Client: The site on my target, a bacterial DUF5615 domain-containing protein, mixes hydrophobic side chains with acidic and basic ones. A binder has to cover the greasy parts without leaving charges or polar groups buried and unpaired.

The target sequence is: MRILLDECIDRRFAKDIEGHEVLTVPQAGWAGIKNGELLSRAQLQFDTFVTMDRNLAFQQNIRQFTIAVIVLHAATNRLKDLRPLLPKLQLLLSTAPKGQVSSVGLD

My starting nanobody is: QVQLQESGGGLVQPGSSLRLSCAASGFTFDKYWMHWVRQAPGKGPEWVSSITADDDIANYATSVKGRFSISRDNPSKTLYLQMNSLRPEDSAVYYCAAENLGPPPRRAGEYDYRGQGTQVTVSS

A model of the two together, with the target as the first chain:
């Protein structure tokens, strides 16, 4: 699968994701592009967008896009707080439905 | 004129190592997300590994993780794949591929450029 990580996520987290093509928003050349415009671009080249923005589903009609959205619920965007989510994230990456928002958190 | 030229394939025994190279010209190599893709006879293309232009982030298919290592040398415009502990199921034509995700995207799900490939055969 092709995975796009939102720009707030530590890029070292991309190295921890196994079995997928992973790129960050800045590496795609899309730094500073937000919300609907970002999803409009990303859906053409990526299967899944991973973010920490909990409000995305309230601000955007995700059903109109052909990309899955996964929201990470962690205390901070630092690697130590993201890595515990990896097992749940890895399971979800292969099954997350396009045009929907899924959440990953410790609890 | 864009060219991607793979080399380093061959016929080897199981457990052997090979190092593939891909010499690139005709585009701004250091702006491109680079990939290795392989295709065995009678099968569709299989993504093997990718490496980012700027950030040195490498990702691997589960089947090759821990055995293969992708790298690039941007000054020499060369992409590499170190293949260790080769298995018969690794036998395929290996292609290097390049894509630039700048806006607007050119075409969904396609690489901008692909080489001619180099044959790797692992047989006892």
């Amino acid at each position: 699968m092709r995975i796009l990580l939102d720009e707030c996520i530590d890029r070292r987290f991309a190295k921890d994701i196994e079995g997928h093509e992973v790129l960050t928003v800045p590496q795609a050349g899309w730094a500073g592009i937000k919300n609907g415009e970002l999803l409009s671009r990303a859906q053409l080249q990526f299967d899944t967008f991973v973010t920490m923005d909990r409000n995305l589903a309230f601000q955007q009609n995700i059903r109109q896009f052909t990309i899955a959205v996964i929201v990470l619920h962690a205390a901070t965007n630092r690697l130590k707080d993201l890595r515990p989510l990896l097992p749940k994230l890895q399971l979800l990456l292969s099954t997350a439905p396009k045009g929907q928002v899924s959440s990953v958190g410790l609890d | 004129q864009v060219q991607l030229q793979e080399s380093g394939g061959g016929l080897v025994q199981p457990g052997s190592s090979l190092r593939l190279s891909c010499a690139a010209s005709g585009f701004t190599f250091d702006k491109y997300w680079m990939h290795w893709v392989r295709q065995a006879p009678g099968k569709g293309p299989e993504w093997v590994s990718s490496i980012t232009a700027d950030d040195d982030i490498a990702n691997y298919a589960t089947s090759v993780k821990g055995r293969f290592s992708i790298s690039r040398d941007n000054p020499s415009k060369t992409l590499y794949l170190q293949m260790n502990s080769l298995r018969p199921e690794d036998s395929a034509v290996y292609y290097c591929a390049a894509e630039n995700l700048g806006p607007p995207p050119r075409r969904a799900g396609e690489y901008d450029y692909r080489g001619q490939g180099t044959q790797v055969t692992v047989s006892s």

How does it sit on the site?

Consultant: Every structure and every effect on binding here comes from computation, not experiment. Numbering runs sequentially along each chain, without an antibody scheme.

The binder's Trp33 in CDR1 and Leu101 in CDR3 rest against target Leu23 and Phe46. Its His35 hydrogen-bonds to target Glu21, and its Asn59 in CDR2 to the target backbone. From the binder's framework, Trp47 covers target Gly19, His20 and Glu21, while Lys65 pairs with target Glu18. Each step mutates the binder and is compared with the parent, the best design so far.

Client: Take serine in place of Asp56, phenylalanine in place of Glu99 and glutamine in place of Arg107. Is that beneficial, detrimental or neutral?

Consultant: Detrimental in the prediction, with no reliable binding pose. In the parent, CDR3's Glu99 forms a salt bridge with target Arg2, which phenylalanine cannot do. Binder Asp56 only grazes target Lys15, and binder Arg107 has no stable partner. Losing the bridge is a plausible cause, but the mutations are not separated.

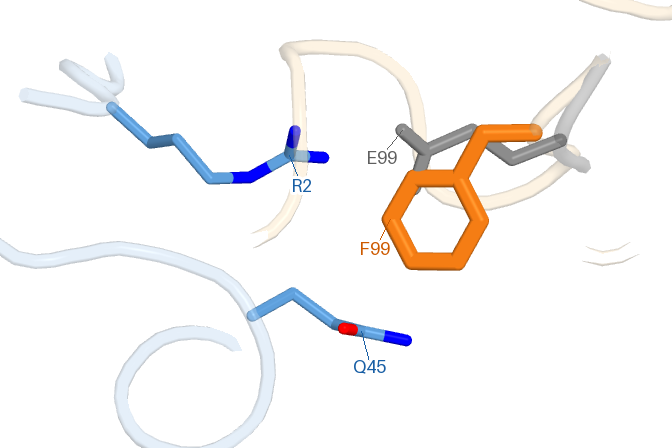
Phenylalanine in place of Glu99, laid onto the parent's pose near target Arg2 and Gln45, with the old side chain gray, the new one orange and target residues blue. Only one of the repeated predictions is pictured each time, with dashes for its possible hydrogen bonds; the discussion ignores those that don't recur across predictions.

Client: Rank serine in place of Leu101 against the parent. Which binds more strongly?

Consultant: The parent is predicted to. Its leucine lies against target Leu23, Gln45 and Phe46, whereas the variant cannot be placed with confidence. Serine is probably too small and polar to cover this largely hydrophobic patch.

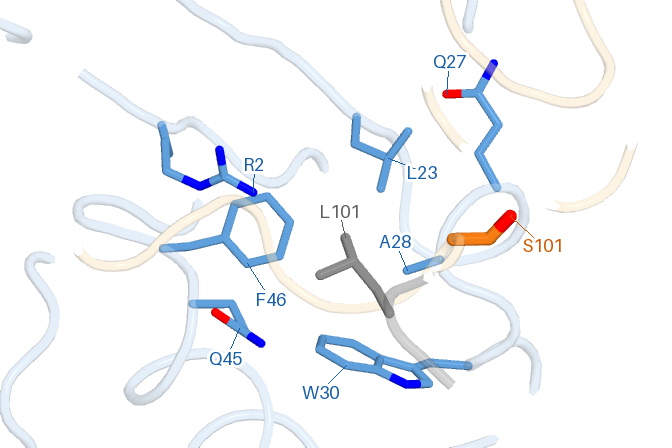
Serine in place of Leu101, laid onto the parent's pose near target Leu23, Gln45 and Phe46.

Client: Does arginine in place of Ala108 leave affinity unchanged?

Consultant: No, predicted affinity increases, and this becomes the parent. The CDR3 alanine has no lasting contact. Arginine reaches far enough to form a salt bridge with target Asp47, hydrogen-bond to the backbone of target Gln43 and lean on target Leu44. Those gains apparently outweigh the nearby positive charge of target Lys98. Elsewhere, binder Asp56 pairs with target Lys15, and the CDR3 backbone gains hydrogen bonds to target Trp30 and Arg41.

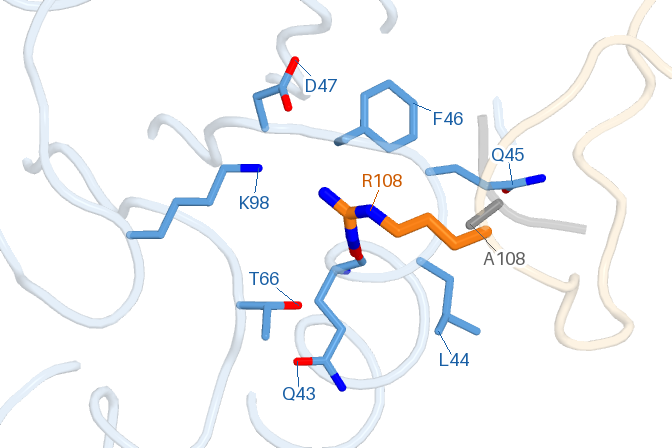
Arginine in place of Ala108, with target Gln43, Leu44, Asp47 and Lys98.

Client: How would you label glutamate in place of Ile57, tryptophan in place of Gly102 and leucine in place of Arg108?

Consultant: Strongly detrimental, as computed, and no dependable pose emerges. Leucine cannot keep the arginine's polar bonds. Glutamate puts a charge where isoleucine rests on target Ala14 and Lys15, and tryptophan adds bulk where the glycine backbone bonds to target Trp30. Any of these could contribute.

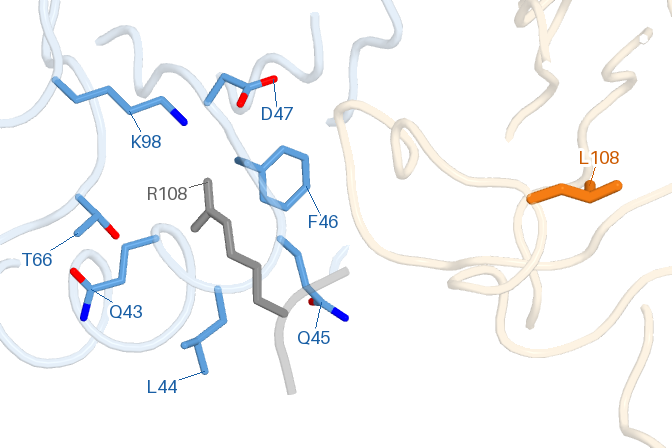
Leucine in place of Arg108, laid onto the parent's pose near target Gln43, Leu44 and Asp47.

Client: Which binds better, the parent or a variant with aspartate in place of Asn59?

Consultant: The parent, by a wide predicted margin. The asparagine hydrogen-bonds to the backbone of target Ala14, Ile17 and Val22. Aspartate has nearly the same shape, but its charged side chain cannot donate hydrogen bonds and would repel carbonyl oxygens. That may be why the variant has no convincing pose.

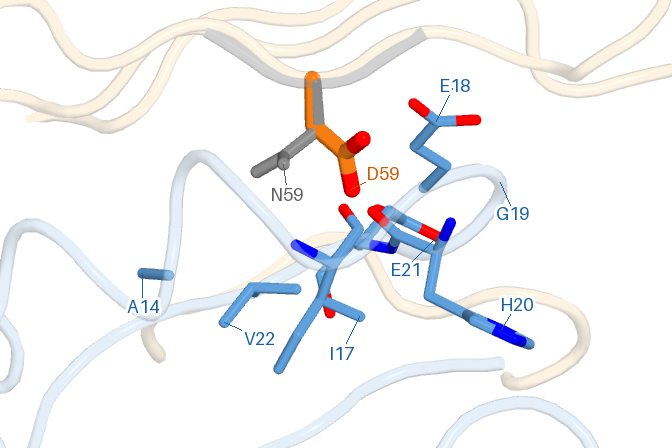
Aspartate in place of Asn59, laid onto the parent's pose near target Ala14, Ile17 and Val22.

Client: Does affinity stay the same with glutamate in place of Asn100?

Consultant: No, it is predicted to rise, and the mutation is kept. Neither residue holds a steady contact from this CDR3 position, so the effect may be indirect, through loop shape. The binder's Glu99, Gly102 and Pro105 gain contacts with target Gln45, Ala28 and Trp30, respectively. Some others go, including binder Asp56's salt bridge and binder Asn59's bond to target Val22.

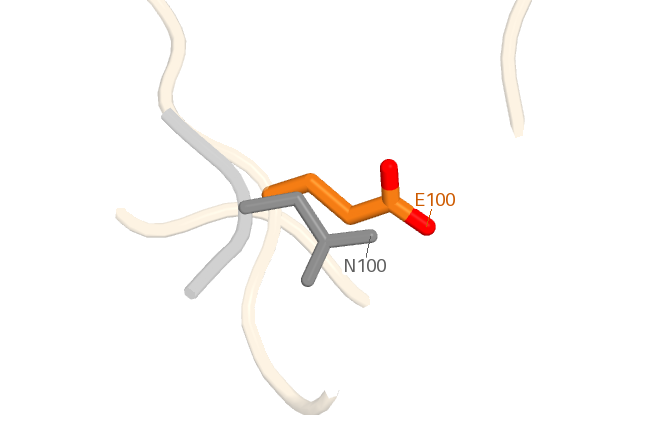
Glutamate in place of Asn100, with no target residue near enough to draw.

Client: Is alanine in place of Arg108 beneficial, detrimental or neutral?

Consultant: Very detrimental in the model, leaving the pose uncertain. In this parent the arginine hydrogen-bonds to the backbone of target Gln43, which a methyl side chain cannot do. Removing the like charge near target Lys98 does not seem to compensate.

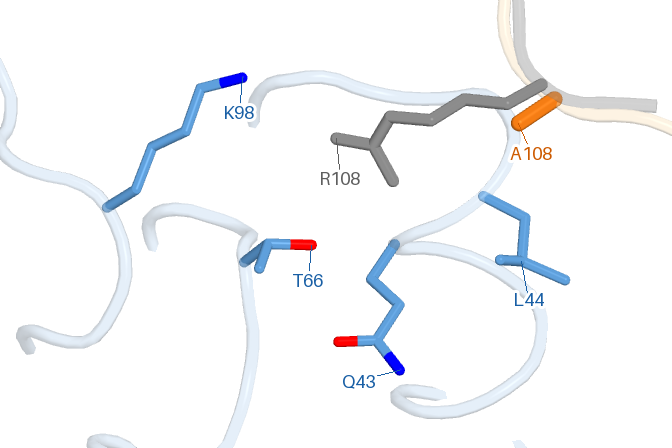
Alanine in place of Arg108, with target Gln43, Leu44 and Lys98.

Client: How does arginine in place of Pro105 rank against the parent?

Consultant: The variant is predicted to bind more strongly and becomes the parent. This CDR3 proline touches target Trp30, Arg41, Leu44 and Gln45, while arginine keeps only Leu44 and Gln45, so the local contacts don't explain the gain. Removing proline's ring may let the loop settle differently. Binder Asn59 also regains its bond to the backbone of target Val22.

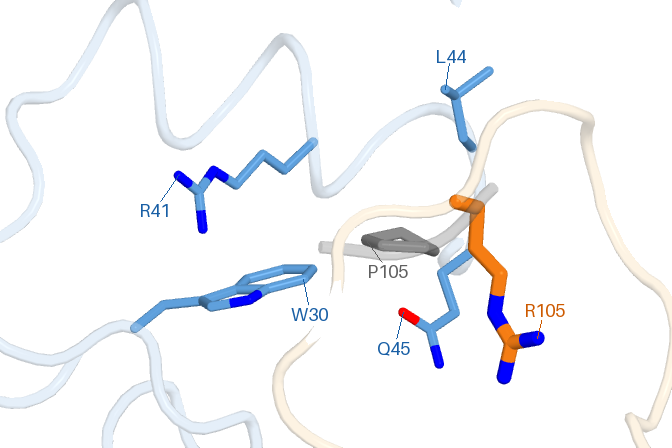
Arginine in place of Pro105, with target Trp30, Arg41, Leu44 and Gln45.

Client: Does alanine in place of Arg106 leave affinity intact?

Consultant: No, computed affinity drops sharply. This CDR3 arginine merely brushes target Leu44, and alanine makes no stable contact. However, binder Trp33 loses its contact with target Arg2, and binder Arg108 its bond to target Gln43. Arg106 may help hold the loop in position.

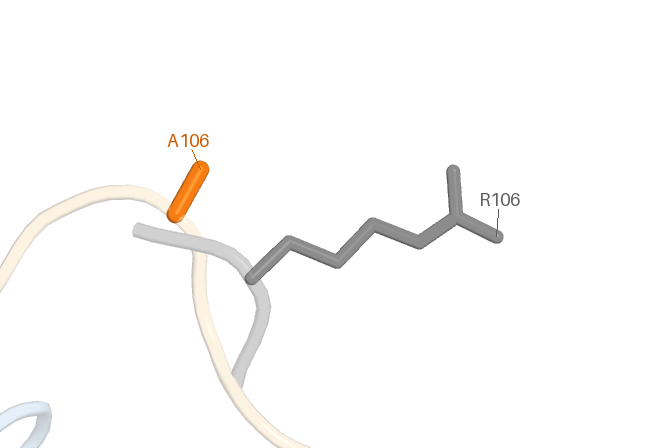
Alanine in place of Arg106, with no target residue close enough to show.

Client: On the current parent, what label does alanine in place of Arg108 get?

Consultant: Detrimental, by prediction. Here the arginine bonds to the backbone of target Gln43 and Phe46, lies on target Leu44 and pairs with target Asp47. Alanine retains only a faint touch on that leucine, which suggests that the position needs reach and hydrogen-bond donors.

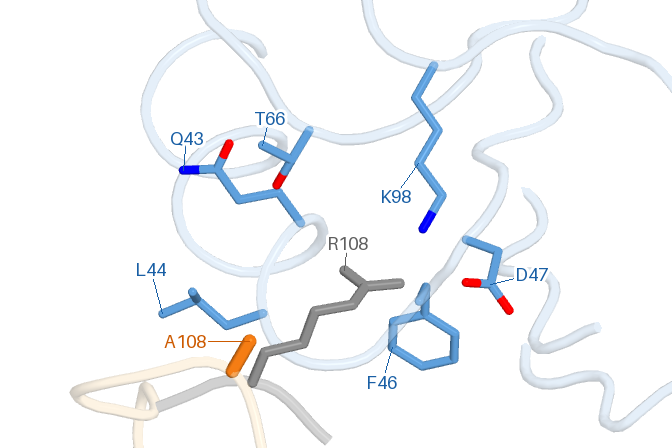
Alanine in place of Arg108, with target Gln43, Leu44, Phe46 and Asp47.

Client: Which is stronger, the parent or the design with valine in place of Tyr111?

Consultant: The parent is expected to be far stronger, and the variant has no trustworthy pose. This CDR3 tyrosine only skims target Arg2 and Glu21, too little to explain the loss. Its ring might support the loop in a way that valine cannot.

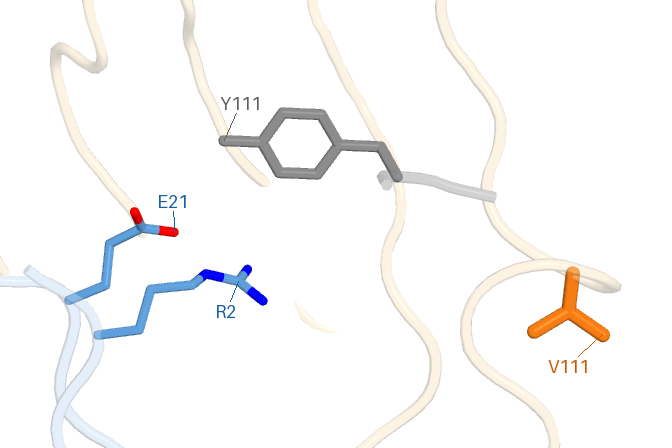
Valine in place of Tyr111, laid onto the parent's pose near target Arg2 and Glu21.

Client: Is affinity preserved with glycine in place of Ala53?

Consultant: Yes, predicted affinity is about the same, so the parent stays. Neither residue engages the target from this CDR2 position. The methyl group seems dispensable, although binder Trp33 loses contact with target Arg2.

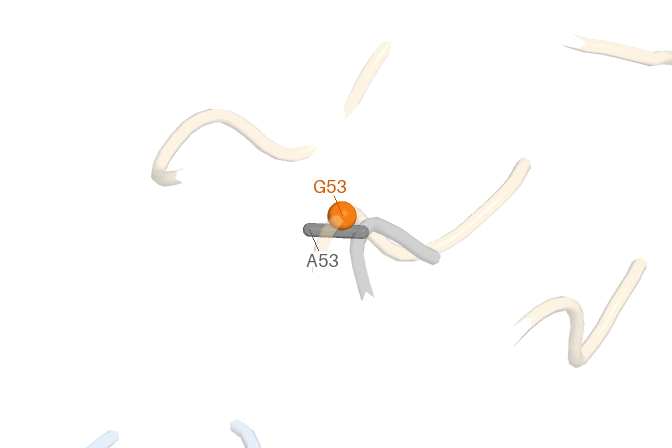
Glycine in place of Ala53, with no target residue within drawing range.

Client: How would you classify asparagine in place of Leu101?

Consultant: As highly detrimental in the prediction, with no settled pose. Leucine sits against target Leu23, and asparagine offers similar size but a polar amide. Together with the serine result, this suggests that the position needs hydrophobic character.

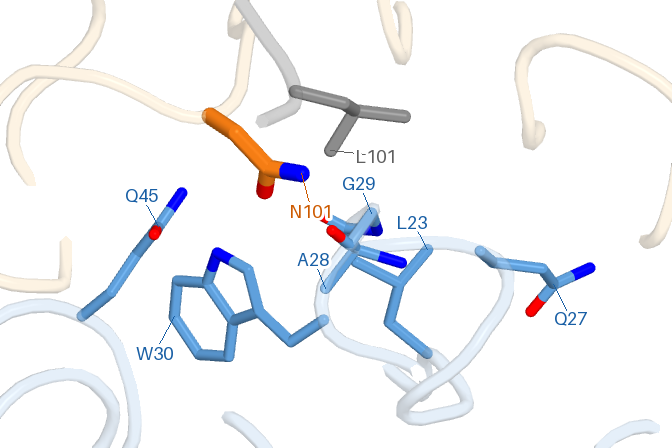
Asparagine in place of Leu101, laid onto the parent's pose near target Leu23, Ala28 and Trp30.

Client: Rank glutamate in place of Arg108 against the parent.

Consultant: The parent binds much more strongly in the model. Glutamate keeps none of the arginine's contacts. Target Lys98 might look like a partner for an acid, but target Asp47 and the nearby backbone carbonyls appear to matter more, and they suit a positive donor.

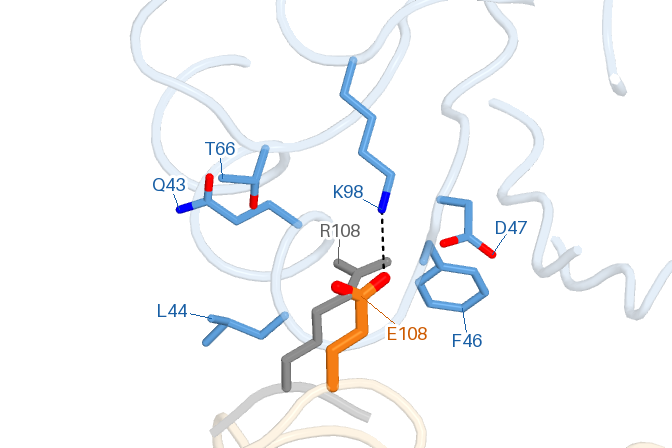
Glutamate in place of Arg108, with target Gln43, Phe46, Asp47 and Lys98.

Client: Does affinity hold with valine in place of Ile57, arginine in place of Pro103 and alanine in place of Arg106?

Consultant: No, modelled affinity falls steeply. Valine keeps the contact with target Lys15 but loses target Ala14. The new CDR3 arginine just grazes target Trp30 and Gln45, where proline has no steady contact. The alanine mutation is very damaging alone and could account for the result, leaving the others' effects unknown.

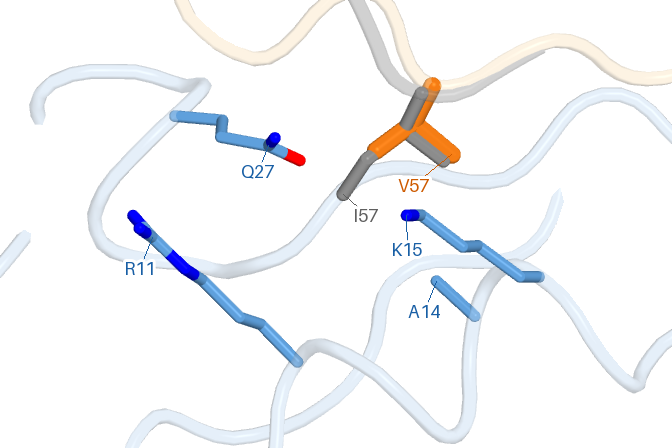
Valine in place of Ile57, with target Arg11, Ala14, Lys15 and Gln27.

Client: Is tryptophan in place of Pro104 helpful, harmful or neutral?

Consultant: It is predicted to be very harmful. The proline rests against target Arg41, while tryptophan, for all its surface, finds no stable partner. Proline's restricted backbone may also help shape this part of CDR3.

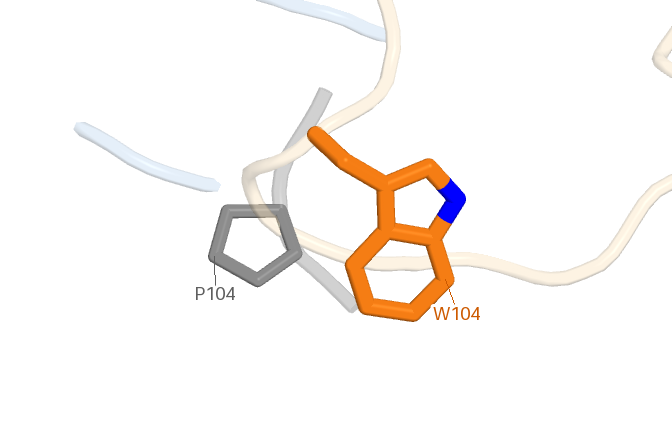
Tryptophan in place of Pro104, with the parent laid onto the new pose and no target residue near enough to draw.

Client: How do leucine in place of Thr52, glycine in place of Ala53 and valine in place of Ile57 together rank against the parent?

Consultant: The variant is computed to be stronger, and all three CDR2 mutations carry forward. Leucine settles against target Leu23 and Gln27, which threonine hardly reaches. Valine gives up isoleucine's contacts with target Ala14 and Lys15, and glycine stays out of contact. Binder Ser50 and Asn59 now press against target Glu21, though Asn59 loses its bond to target Ala14. Better hydrophobic coverage is a plausible reason, but no variant isolates the leucine.

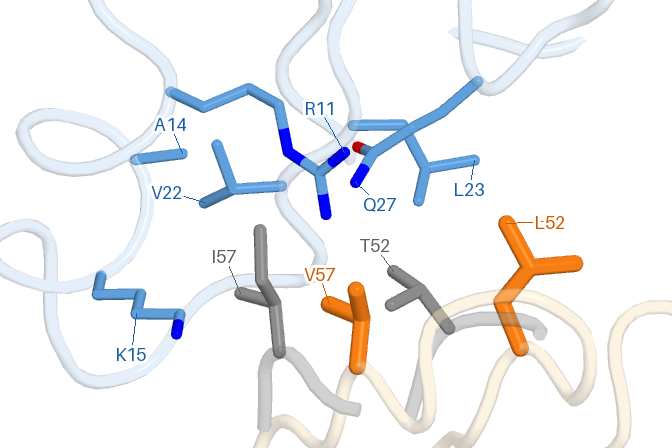
Valine in place of Ile57 and leucine in place of Thr52, with target Ala14, Lys15, Leu23 and Gln27.

Client: Does tyrosine in place of Trp33 leave affinity intact?

Consultant: No, predicted affinity drops a long way. Tryptophan spans target Arg2, Glu21, Leu23 and Phe46. Tyrosine stays against target Leu23 and hydrogen-bonds to target Glu21, but binder His35 and Ser50 lose their own bonds to that glutamate. The smaller ring probably covers too little, and its hydroxyl may disturb the polar network.

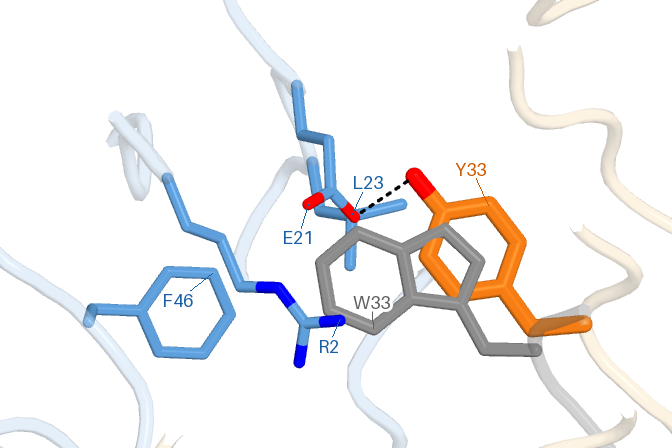
Tyrosine in place of Trp33, with target Arg2, Glu21, Leu23 and Phe46.

Client: Which label fits tryptophan in place of Asp55?

Consultant: Neutral, as modelled, so the parent stays. The CDR2 aspartate has no regular partner, and tryptophan only brushes target Arg11. The position seems too peripheral for the extra surface to help.

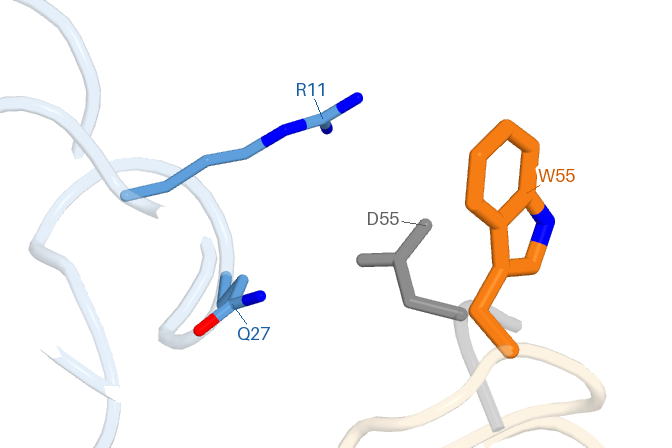
Tryptophan in place of Asp55, with target Arg11 and Gln27.

Client: Which design comes out best overall?

Consultant: The one carrying Leu52, Gly53, Val57, Glu100, Arg105 and Arg108. It is predicted to bind far better than the start, with a confidently modelled interface.

Its sequence is: QVQLQESGGGLVQPGSSLRLSCAASGFTFDKYWMHWVRQAPGKGPEWVSSILGDDDVANYATSVKGRFSISRDNPSKTLYLQMNSLRPEDSAVYYCAAEELGPPRRRRGEYDYRGQGTQVTVSS

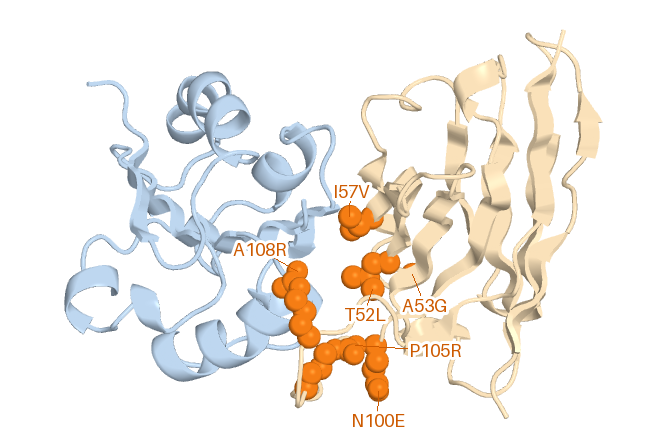
The whole final complex, with the target pale blue, the binder pale orange and side chains that differ from the start as orange spheres.

Client: So what does this target want from a binder?

Consultant: The predictions favor hydrophobic cover around target Leu23, from the binder's broad Trp33 ring, Leu101 and possibly Leu52. Around that, they favor matched polar partners. Binder Arg108 supplies a long, positive donor for target Asp47 and the adjacent backbone, and binder Asn59 offers a neutral amide to the backbone of target Val22. In the best model, the binder's His35, Trp47 and Ser50 hydrogen-bond to target Glu21, while its Glu99 and Lys65 pair with target Arg2 and Glu18, respectively.

In CDR3, the predictions also favor Glu100, Pro104, Arg105, Arg106 and Tyr111, perhaps partly for loop shape, so sparse contact does not make a residue safe to replace. They argue against small or polar side chains at binder position 101, an acid at 59 or 108, alanine at 106 or 108, tryptophan at 104 and a smaller ring at 33.